# Nanobody candidates against an actinomycete sensor histidine kinase

Target, a sensor histidine kinase from Actinomycetes (possibly one domain of it): MRIDLDESVTDGAKAPGATGRTAYRVVQEALTNARKHAPGQPVTITVHGAPGAGLTVEVTNPVPEGTRPRVPGGELGLIGLQERAALVGGALTYGRHGQTHRVQARLPWPA

Starting nanobody (numbered sequentially, not by an antibody scheme): EVQLVESGGGLVQAGGSLRLSCVASGIDIENSLVAWYRQPPGNERDWVATIMGSLLFKADSVKGRFTVSRDNAKNTLYLQMNSLEPEDTATYYCWDDNNEIWGQGTLVTVSS

The predicted pose of the binder on its target:
Amino acid sequence: MRIDLDESVTDGAKAPGATGRTAYRVVQEALTNARKHAPGQPVTITVHGAPGAGLTVEVTNPVPEGTRPRVPGGELGLIGLQERAALVGGALTYGRHGQTHRVQARLPWPA
Amino acid sequence: EVQLVESGGGLVQAGGSLRLSCVASGIDIENSLVAWYRQPPGNERDWVATIMGSLLFKADSVKGRFTVSRDNAKNTLYLQMNSLEPEDTATYYCWDDNNEIWGQGTLVTVSS
């Protein structure tokens, strides 16, 4: 699987452990879903943030025209992470936007 | 063929230091999503740290004590462990998210 990483993070080593752990889990689950639902497509990971601004993680992959609909129940891991993100004061959204599937998490990073 | 090989484990007294290595082949570690995990005896594998490009995320339990670095010319990931505690005793594994491959692990034993 080809992964393209675009990062813009200030003082990344200072991110809270729960924020970093959650960010990594979001990426892992998004990659798992991309392997299932868009095999052979590249994945783009965008990460940006700073103390006081939060940490935003976004994972996108192309969904070419004629691609089969997503398998029912295939997003259970993302549903669980959405709940977990909310518990730590963040948020996670996911879905298809045009010909792109997008998973985005916004996570707390105090000043 | 993708392969990860960990080394550098051993017996160390509390307060001591070790540096673990994870040598990769079949992947370019500079452009890979690679993590360190550890499995304490009788327990599940726990996440330790992840490097994504230049970003480093660490579990709170190891912040300030452990550091991750890369040597791209040697295709090697390092885990520098300082101020070791008996609770750090575990088998340490490298994990590659791109290919879903574990290394074989290296044992770290921290005596009190």

All structures and binding outcomes were computational predictions, not measurements.

## 1. Ala35Ile/Lys58Ile

Here the nanobody replacements Ala35Ile/Lys58Ile were examined. Predicted binding was greatly diminished, and the starting sequence remained the best design so far. Ala35 in CDR1 had rested against the target's helical Tyr24, while Lys58 in CDR2 had grazed target Gly17. The new complex could not be placed reliably, so neither replacement could be singled out.

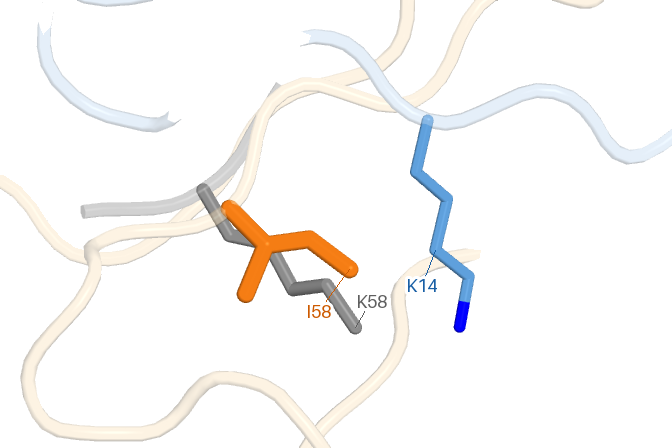
Lys58Ile near target Lys14, with the old side chain gray, the new one orange and the target blue. The close-ups each come from a single predicted structure, whose polar contacts are dashed; the discussion ignores those that don't recur across predictions.

## 2. Lys58Asp

For Lys58Asp, predicted binding was higher, making this the best design so far. Aspartate only grazed target Gly17, as lysine had, but the pose shifted. Binder Trp47 now met target Gly20, and binder Leu55 reached Ala13 and Lys14 in a target loop. A negative charge may have suited the neighborhood of Lys14 better than a positive one.

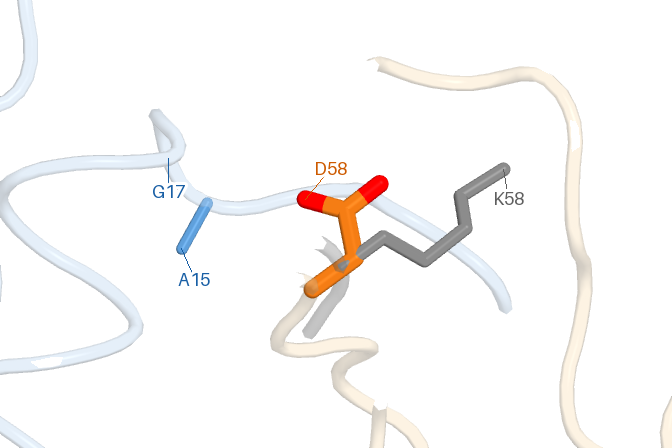
Lys58Asp with target Ala15 and Gly17.

## 3. Asn31Gln/Leu33Phe

Asn31Gln/Leu33Phe yielded a binder modelled to grip far less firmly than the best design so far, and it was dropped. In CDR1, the previously free position 31 now brushed target Arg2 and Ile3. Phe33 extended leucine's contact with target Tyr24 to Val27 and Leu31, but binder Asp97 lost its hydrogen bond to Tyr24. The larger ring may have disturbed that polar anchor.

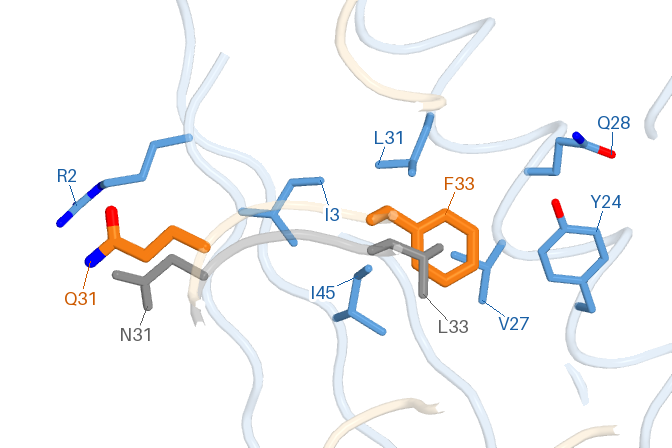
Asn31Gln/Leu33Phe with target Arg2, Ile3, Tyr24, Val27 and Leu31.

## 4. Asp58Asn

Weaker binding was computed for Asp58Asn, so aspartate stayed. The amide still skimmed target Gly17 and added a light touch on Ala13. Despite gains elsewhere, binder Leu55 and Gly64 both lost contact with target Lys14. Because asparagine is nearly the same shape as aspartate, the result suggested that the charge mattered.

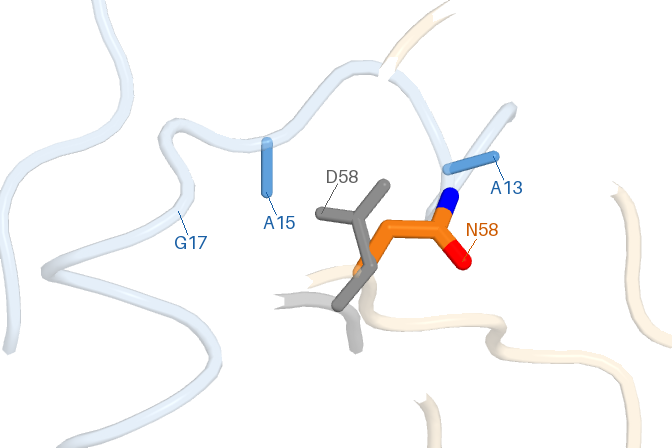
Asp58Asn with target Ala13, Ala15 and Gly17.

## 5. Leu56Phe/Asn98Asp

Next, Leu56Phe/Asn98Asp was examined. Predicted binding was diminished, and the pair was discarded. Phe56 in CDR2 retained leucine's backbone hydrogen bonds to target Ala13 and Ala15 and its packing against Lys14. In CDR3, Asp98 turned marginal contacts into packing on target Ile3 and a backbone hydrogen bond to Arg35. Binder Gly64 lost its bond to target Lys14, but the contacts otherwise explained little.

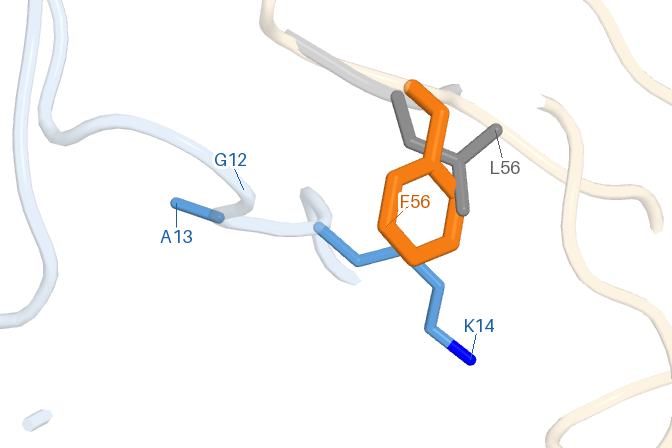
Leu56Phe with target Gly12, Ala13 and Lys14.

## 6. Asn31Arg/Asn98Thr

For Asn31Arg/Asn98Thr, predicted binding was about steady, and neither replacement was kept. Arg31 gained a backbone hydrogen bond with target Ile3 and lay against Arg2, bringing two positive charges together. Thr98, closer to the target than asparagine had been, engaged Met1, Ile3 and Arg35. Binder Met52 gained contact with target Tyr24 as binder Leu33 lost it. Repulsion may have offset the additions.

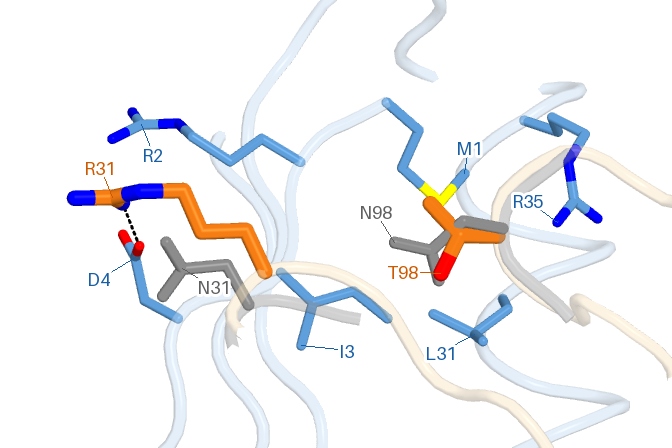
Asn31Arg/Asn98Thr with target Met1, Arg2, Ile3 and Arg35.

## 7. Asn31Phe/Phe57Ser

Asn31Phe/Phe57Ser gave a binder expected to hold the target less firmly, and it was set aside. Phe31 made only a glancing contact with target Ile3. In CDR2, Phe57 had filled a nonpolar patch formed by target Ala15, Gly20, Ala23 and Leu55, of which serine reached only Gly20. A small polar side chain probably covered this patch poorly, although position 31 could also have contributed.

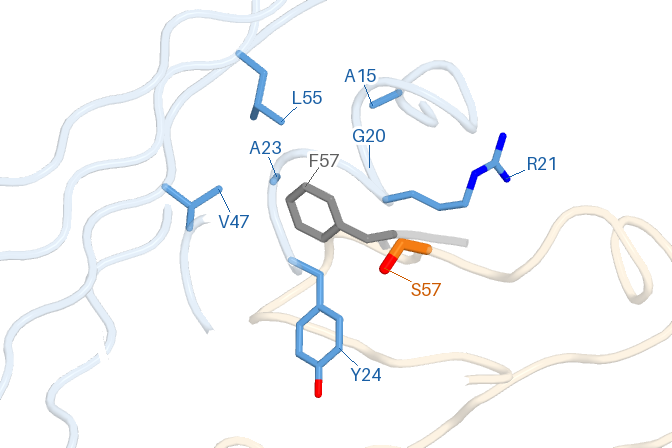
Phe57Ser with target Ala15, Gly20, Ala23 and Leu55.

## 8. Phe57Tyr

Much weaker binding was computed for Phe57Tyr, so phenylalanine stayed. Tyrosine touched the same target residues, and the only contact lost was the backbone hydrogen bond from binder Gly64 to target Lys14. That seemed too little to explain the drop. The added hydroxyl may have been crowded or buried without a partner in the nonpolar patch.

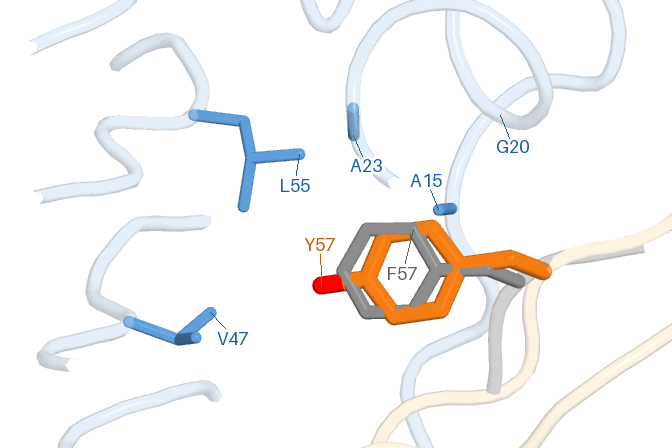
Phe57Tyr with target Ala15, Gly20, Ala23, Val47 and Leu55.

## 9. Ser54Lys/Asn98Gly

Here Ser54Lys/Asn98Gly was examined. Predicted binding was enhanced, and this became the best design so far. Ser54 in CDR2 had merely brushed target Gly12 and Ala13, whereas lysine lay along Glu7 and Asp11 and formed a backbone hydrogen bond to Glu7. Its positive charge plausibly suited these acidic residues. Gly98 made a backbone hydrogen bond to target Arg35, which needed no side chain. The two contributions could not be separated.

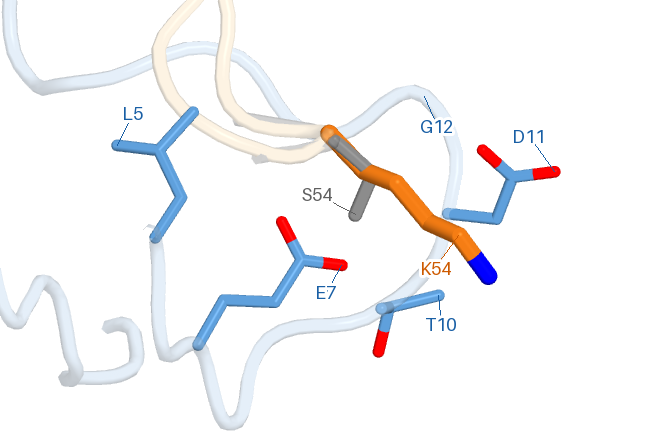
Ser54Lys with target Glu7, Asp11 and Gly12.

## 10. Asn31Gln/Phe57Met

For Asn31Gln/Phe57Met, modelled binding was essentially level, and the pair was not adopted. Gln31 traded asparagine's backbone pairing with target Ile3 for a hydrogen bond to the backbone of Leu5. Met57 kept target Gly20 and gained Tyr24, but left Ala15, Ala23 and Leu55. Binder Leu55 moved from the target loop toward strand residues Val47 and Leu55. Nonpolar contact appeared to be redistributed without net benefit.

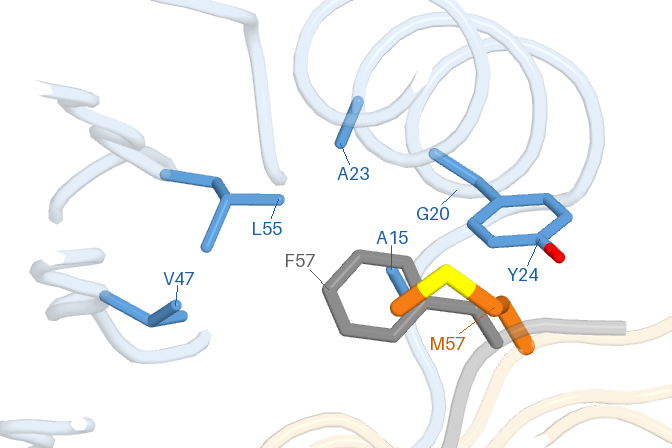
Phe57Met with target Ala15, Gly20, Ala23, Tyr24 and Leu55.

## 11. Leu33Val/Phe57Met

Leu33Val/Phe57Met yielded a binder predicted to grip more firmly, and it became the best design so far. The shorter Val33 still rested on target Tyr24, and Met57 again exchanged the ring's contacts for Gly20 and Tyr24. Binder Tyr37 gained a hydrogen bond to Tyr24, binder Met52 packed against it, and binder Lys54 paired with the backbone of target Gly12. Less bulk may have let the binder settle around Tyr24, though neither replacement was tested alone.

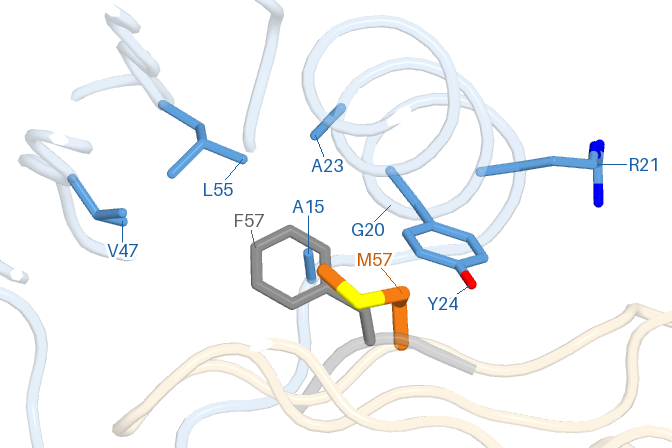
Phe57Met with target Gly20, Ala23, Tyr24 and Leu55.

## 12. Met52Phe/Lys54Asn

Weaker binding was computed for Met52Phe/Lys54Asn, and both were discarded. Phe52 in CDR2 kept methionine's contacts with target Tyr24 and Val27 and added Val47. Asn54, however, lost lysine's backbone hydrogen bonds and packing, only skimming target Glu7, Gly12 and Ala13. Losing the long cationic side chain was a plausible cause, but the new ring may also have interfered.

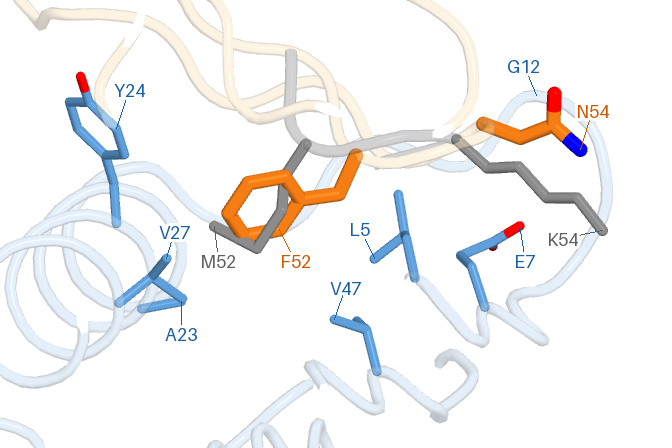
Met52Phe/Lys54Asn with target Glu7, Gly12, Tyr24, Val27 and Val47.

## 13. Leu56Met

Leu56Met was examined next. Predicted binding was diminished, so leucine stayed. Methionine still touched target Lys14, but lost the packing on Gly12 and the backbone hydrogen bonds with Ala13 and Ala15. Binder Lys54 and Leu55 also lost contacts with this loop. Leucine's branched shape may have helped hold the two backbones together.

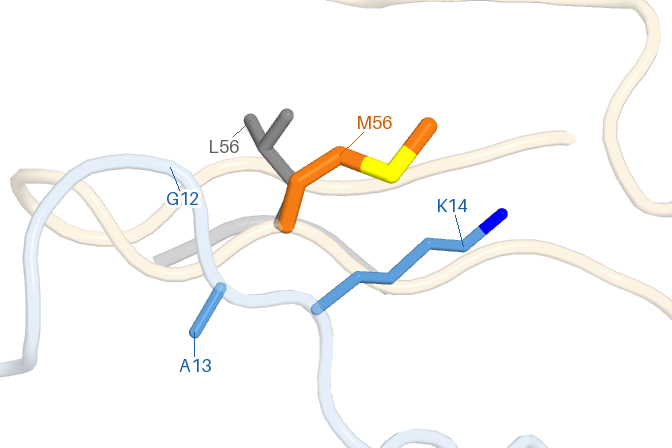
Leu56Met with target Gly12, Ala13 and Lys14.

## 14. Ser32Asn

For Ser32Asn, predicted binding was about steady, and serine was retained. This CDR1 position had grazed Leu5 on a target strand, and asparagine added only a faint touch on Ile3. Either small polar residue appeared tolerable at this edge of the interface.

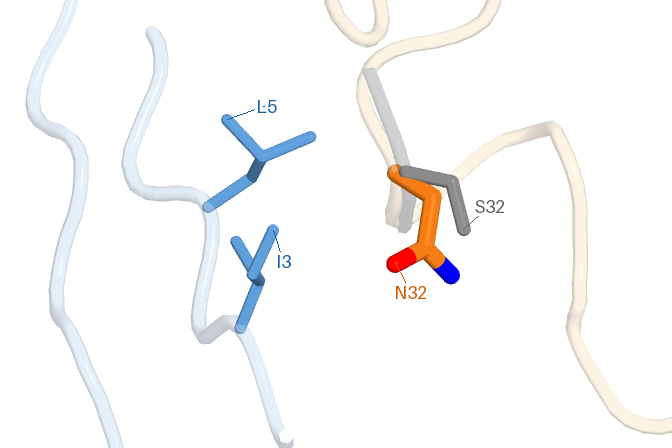
Ser32Asn with target Ile3 and Leu5.

## 15. Asp58Tyr

Asp58Tyr gave a binder modelled to grip less firmly, and it was not kept. In the best design so far, Asp58 formed a salt bridge with target Lys14. Tyrosine could lie against that lysine but could not complement its charge, and binder Met52 lost contact with target Tyr24. As with asparagine, removing the negative charge appeared costly.

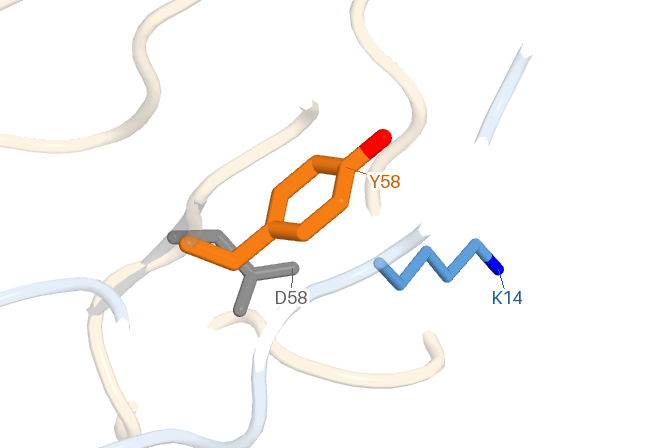
Asp58Tyr with target Lys14.

## 16. Val33His

Weaker binding was computed for Val33His, so valine stayed. Histidine reached beyond target Tyr24 to Val27 and Leu31, as phenylalanine had. Alongside some gains, binder Met52 lost target Tyr24 and binder Lys54 lost its bond to target Gly12. Both results suggested that a ring here disturbed the surrounding fit despite touching more of the helix.

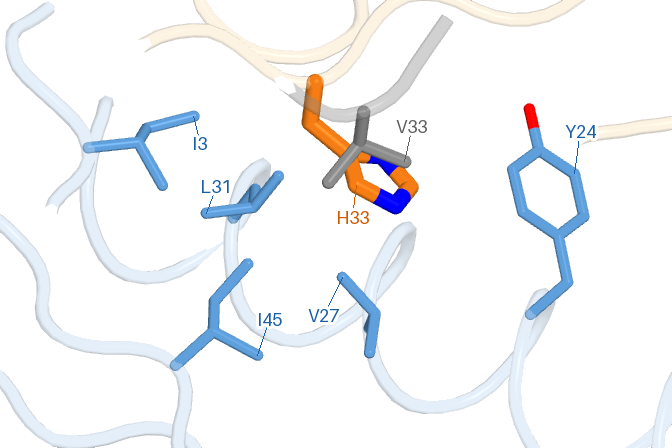
Val33His with target Tyr24, Val27 and Leu31.

## 17. Ala35Leu/Lys54Glu

Here Ala35Leu/Lys54Glu was examined. Predicted binding was sharply diminished, and the pair was dropped. Leu35 pressed on target Tyr24, which alanine had only grazed, while binder Val33, Thr50 and Met52 all lost contact with it. Glu54 still lay along target Glu7 and Asp11, but placed a negative charge near Asp11 and lost the backbone bond to Gly12. Crowding and repulsion could each have contributed.

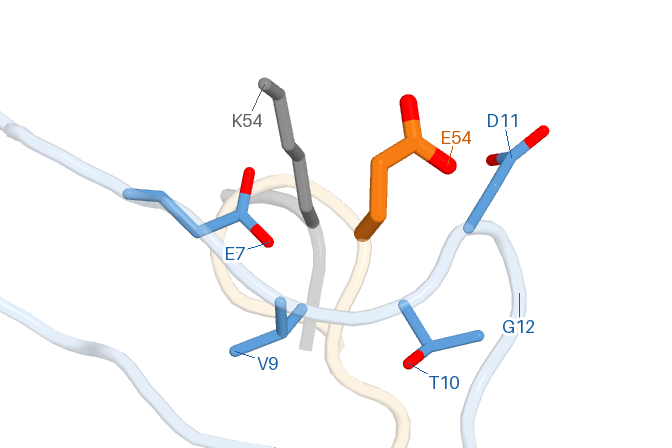
Lys54Glu with target Glu7, Asp11 and Gly12.

## 18. Gly53His/Asp58Tyr

For Gly53His/Asp58Tyr, predicted binding was far lower, and neither was adopted. Gly53 in CDR2 had lightly touched target Leu5 and Glu7, whereas histidine packed against Glu7 and hydrogen-bonded to it. Tyr58 again gave up the salt bridge to target Lys14, and binder Leu55 lost target Ala13 and Val47. The drop exceeded that for Asp58Tyr alone, suggesting that histidine added a penalty despite its new bond.

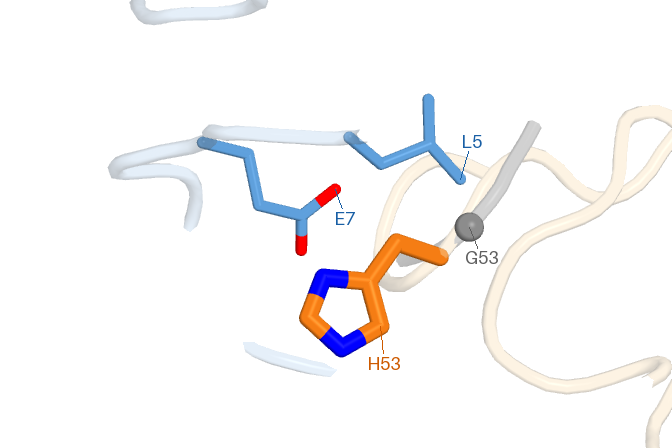
Gly53His with target Leu5 and Glu7.

## 19. Gly53Gln/Glu100Ile

Gly53Gln/Glu100Ile yielded a binder expected to grip less firmly, and it was discarded. Gln53 packed against target Leu5 and Glu7 and hydrogen-bonded to the Leu5 backbone, but neighboring binder Lys54 lost its bond to Glu7. In CDR3, Ile100 still touched target Arg35 but lacked glutamate's salt bridge. Either the added bulk or the missing charge could have been responsible.

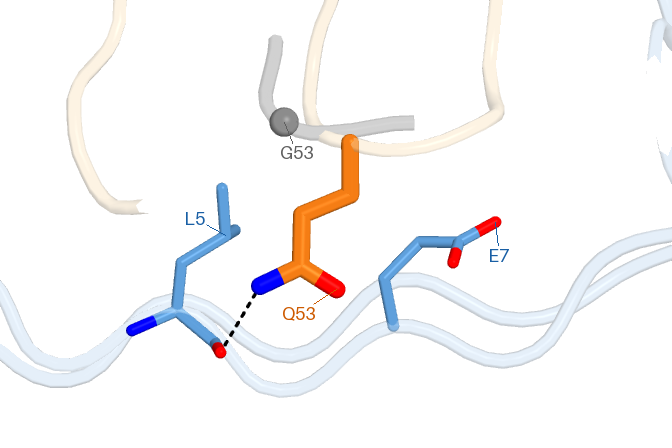
Gly53Gln with target Leu5 and Glu7.

## The final design

Candidate 11 was the best overall, carrying Leu33Val/Ser54Lys/Phe57Met/Lys58Asp/Asn98Gly. Its predicted binding was far better than that of the starting nanobody, and its interface was modelled with confidence.

Final sequence: EVQLVESGGGLVQAGGSLRLSCVASGIDIENSVVAWYRQPPGNERDWVATIMGKLLMDADSVKGRFTVSRDNAKNTLYLQMNSLEPEDTATYYCWDDGNEIWGQGTLVTVSS

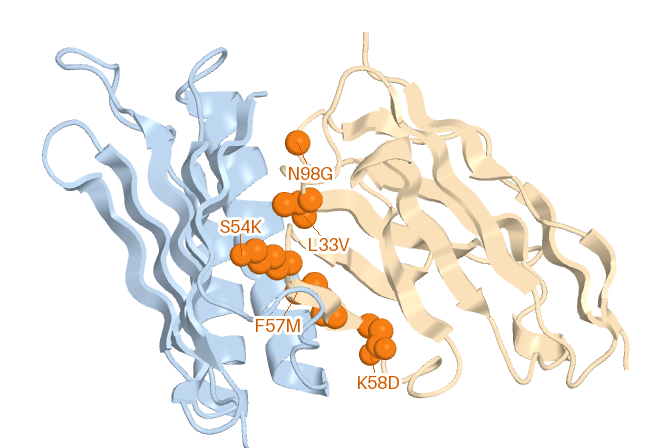
The final complex, with the target pale blue, the binder pale orange and side chains that differ from the start as orange spheres.

## What the predictions favored for this target

Target Tyr24 was the center of the interface. Binder Val33, Trp47, Thr50, Met52 and Met57 packed around it, while Tyr37 and Asp97 hydrogen-bonded to both Tyr24 and Gln28. The predictions favored modest nonpolar side chains here: valine or leucine at 33, alanine at 35, and methionine or phenylalanine at 57.

Along the target loop, they favored leucine at binder position 56, whose backbone paired with Ala13 and Ala15. Beside it, binder Leu55 bridged the loop to target Val47, Leu55 and Trp109. Glycine was preferred at binder position 53.

Complementary charges surrounded this core. Binder Lys54 faced target Glu7 and Asp11, and salt bridges joined binder Asp58 to target Lys14, Asp60 to Arg21, Arg70 to Asp11, and Glu100 to Arg35. The backbones of binder Asp97 and Gly98 also held Arg35.

The predictions argued against rings at binder position 33, tyrosine at 57, methionine at 56 and loss of the negative charge at 58. On evidence from paired replacements only, they also disfavored bulk at 35 or 53, serine at 57, and asparagine or glutamate at 54. Extra contact at one position was generally not favored when it cost the packing around target Tyr24 or the backbone bonds to the target loop.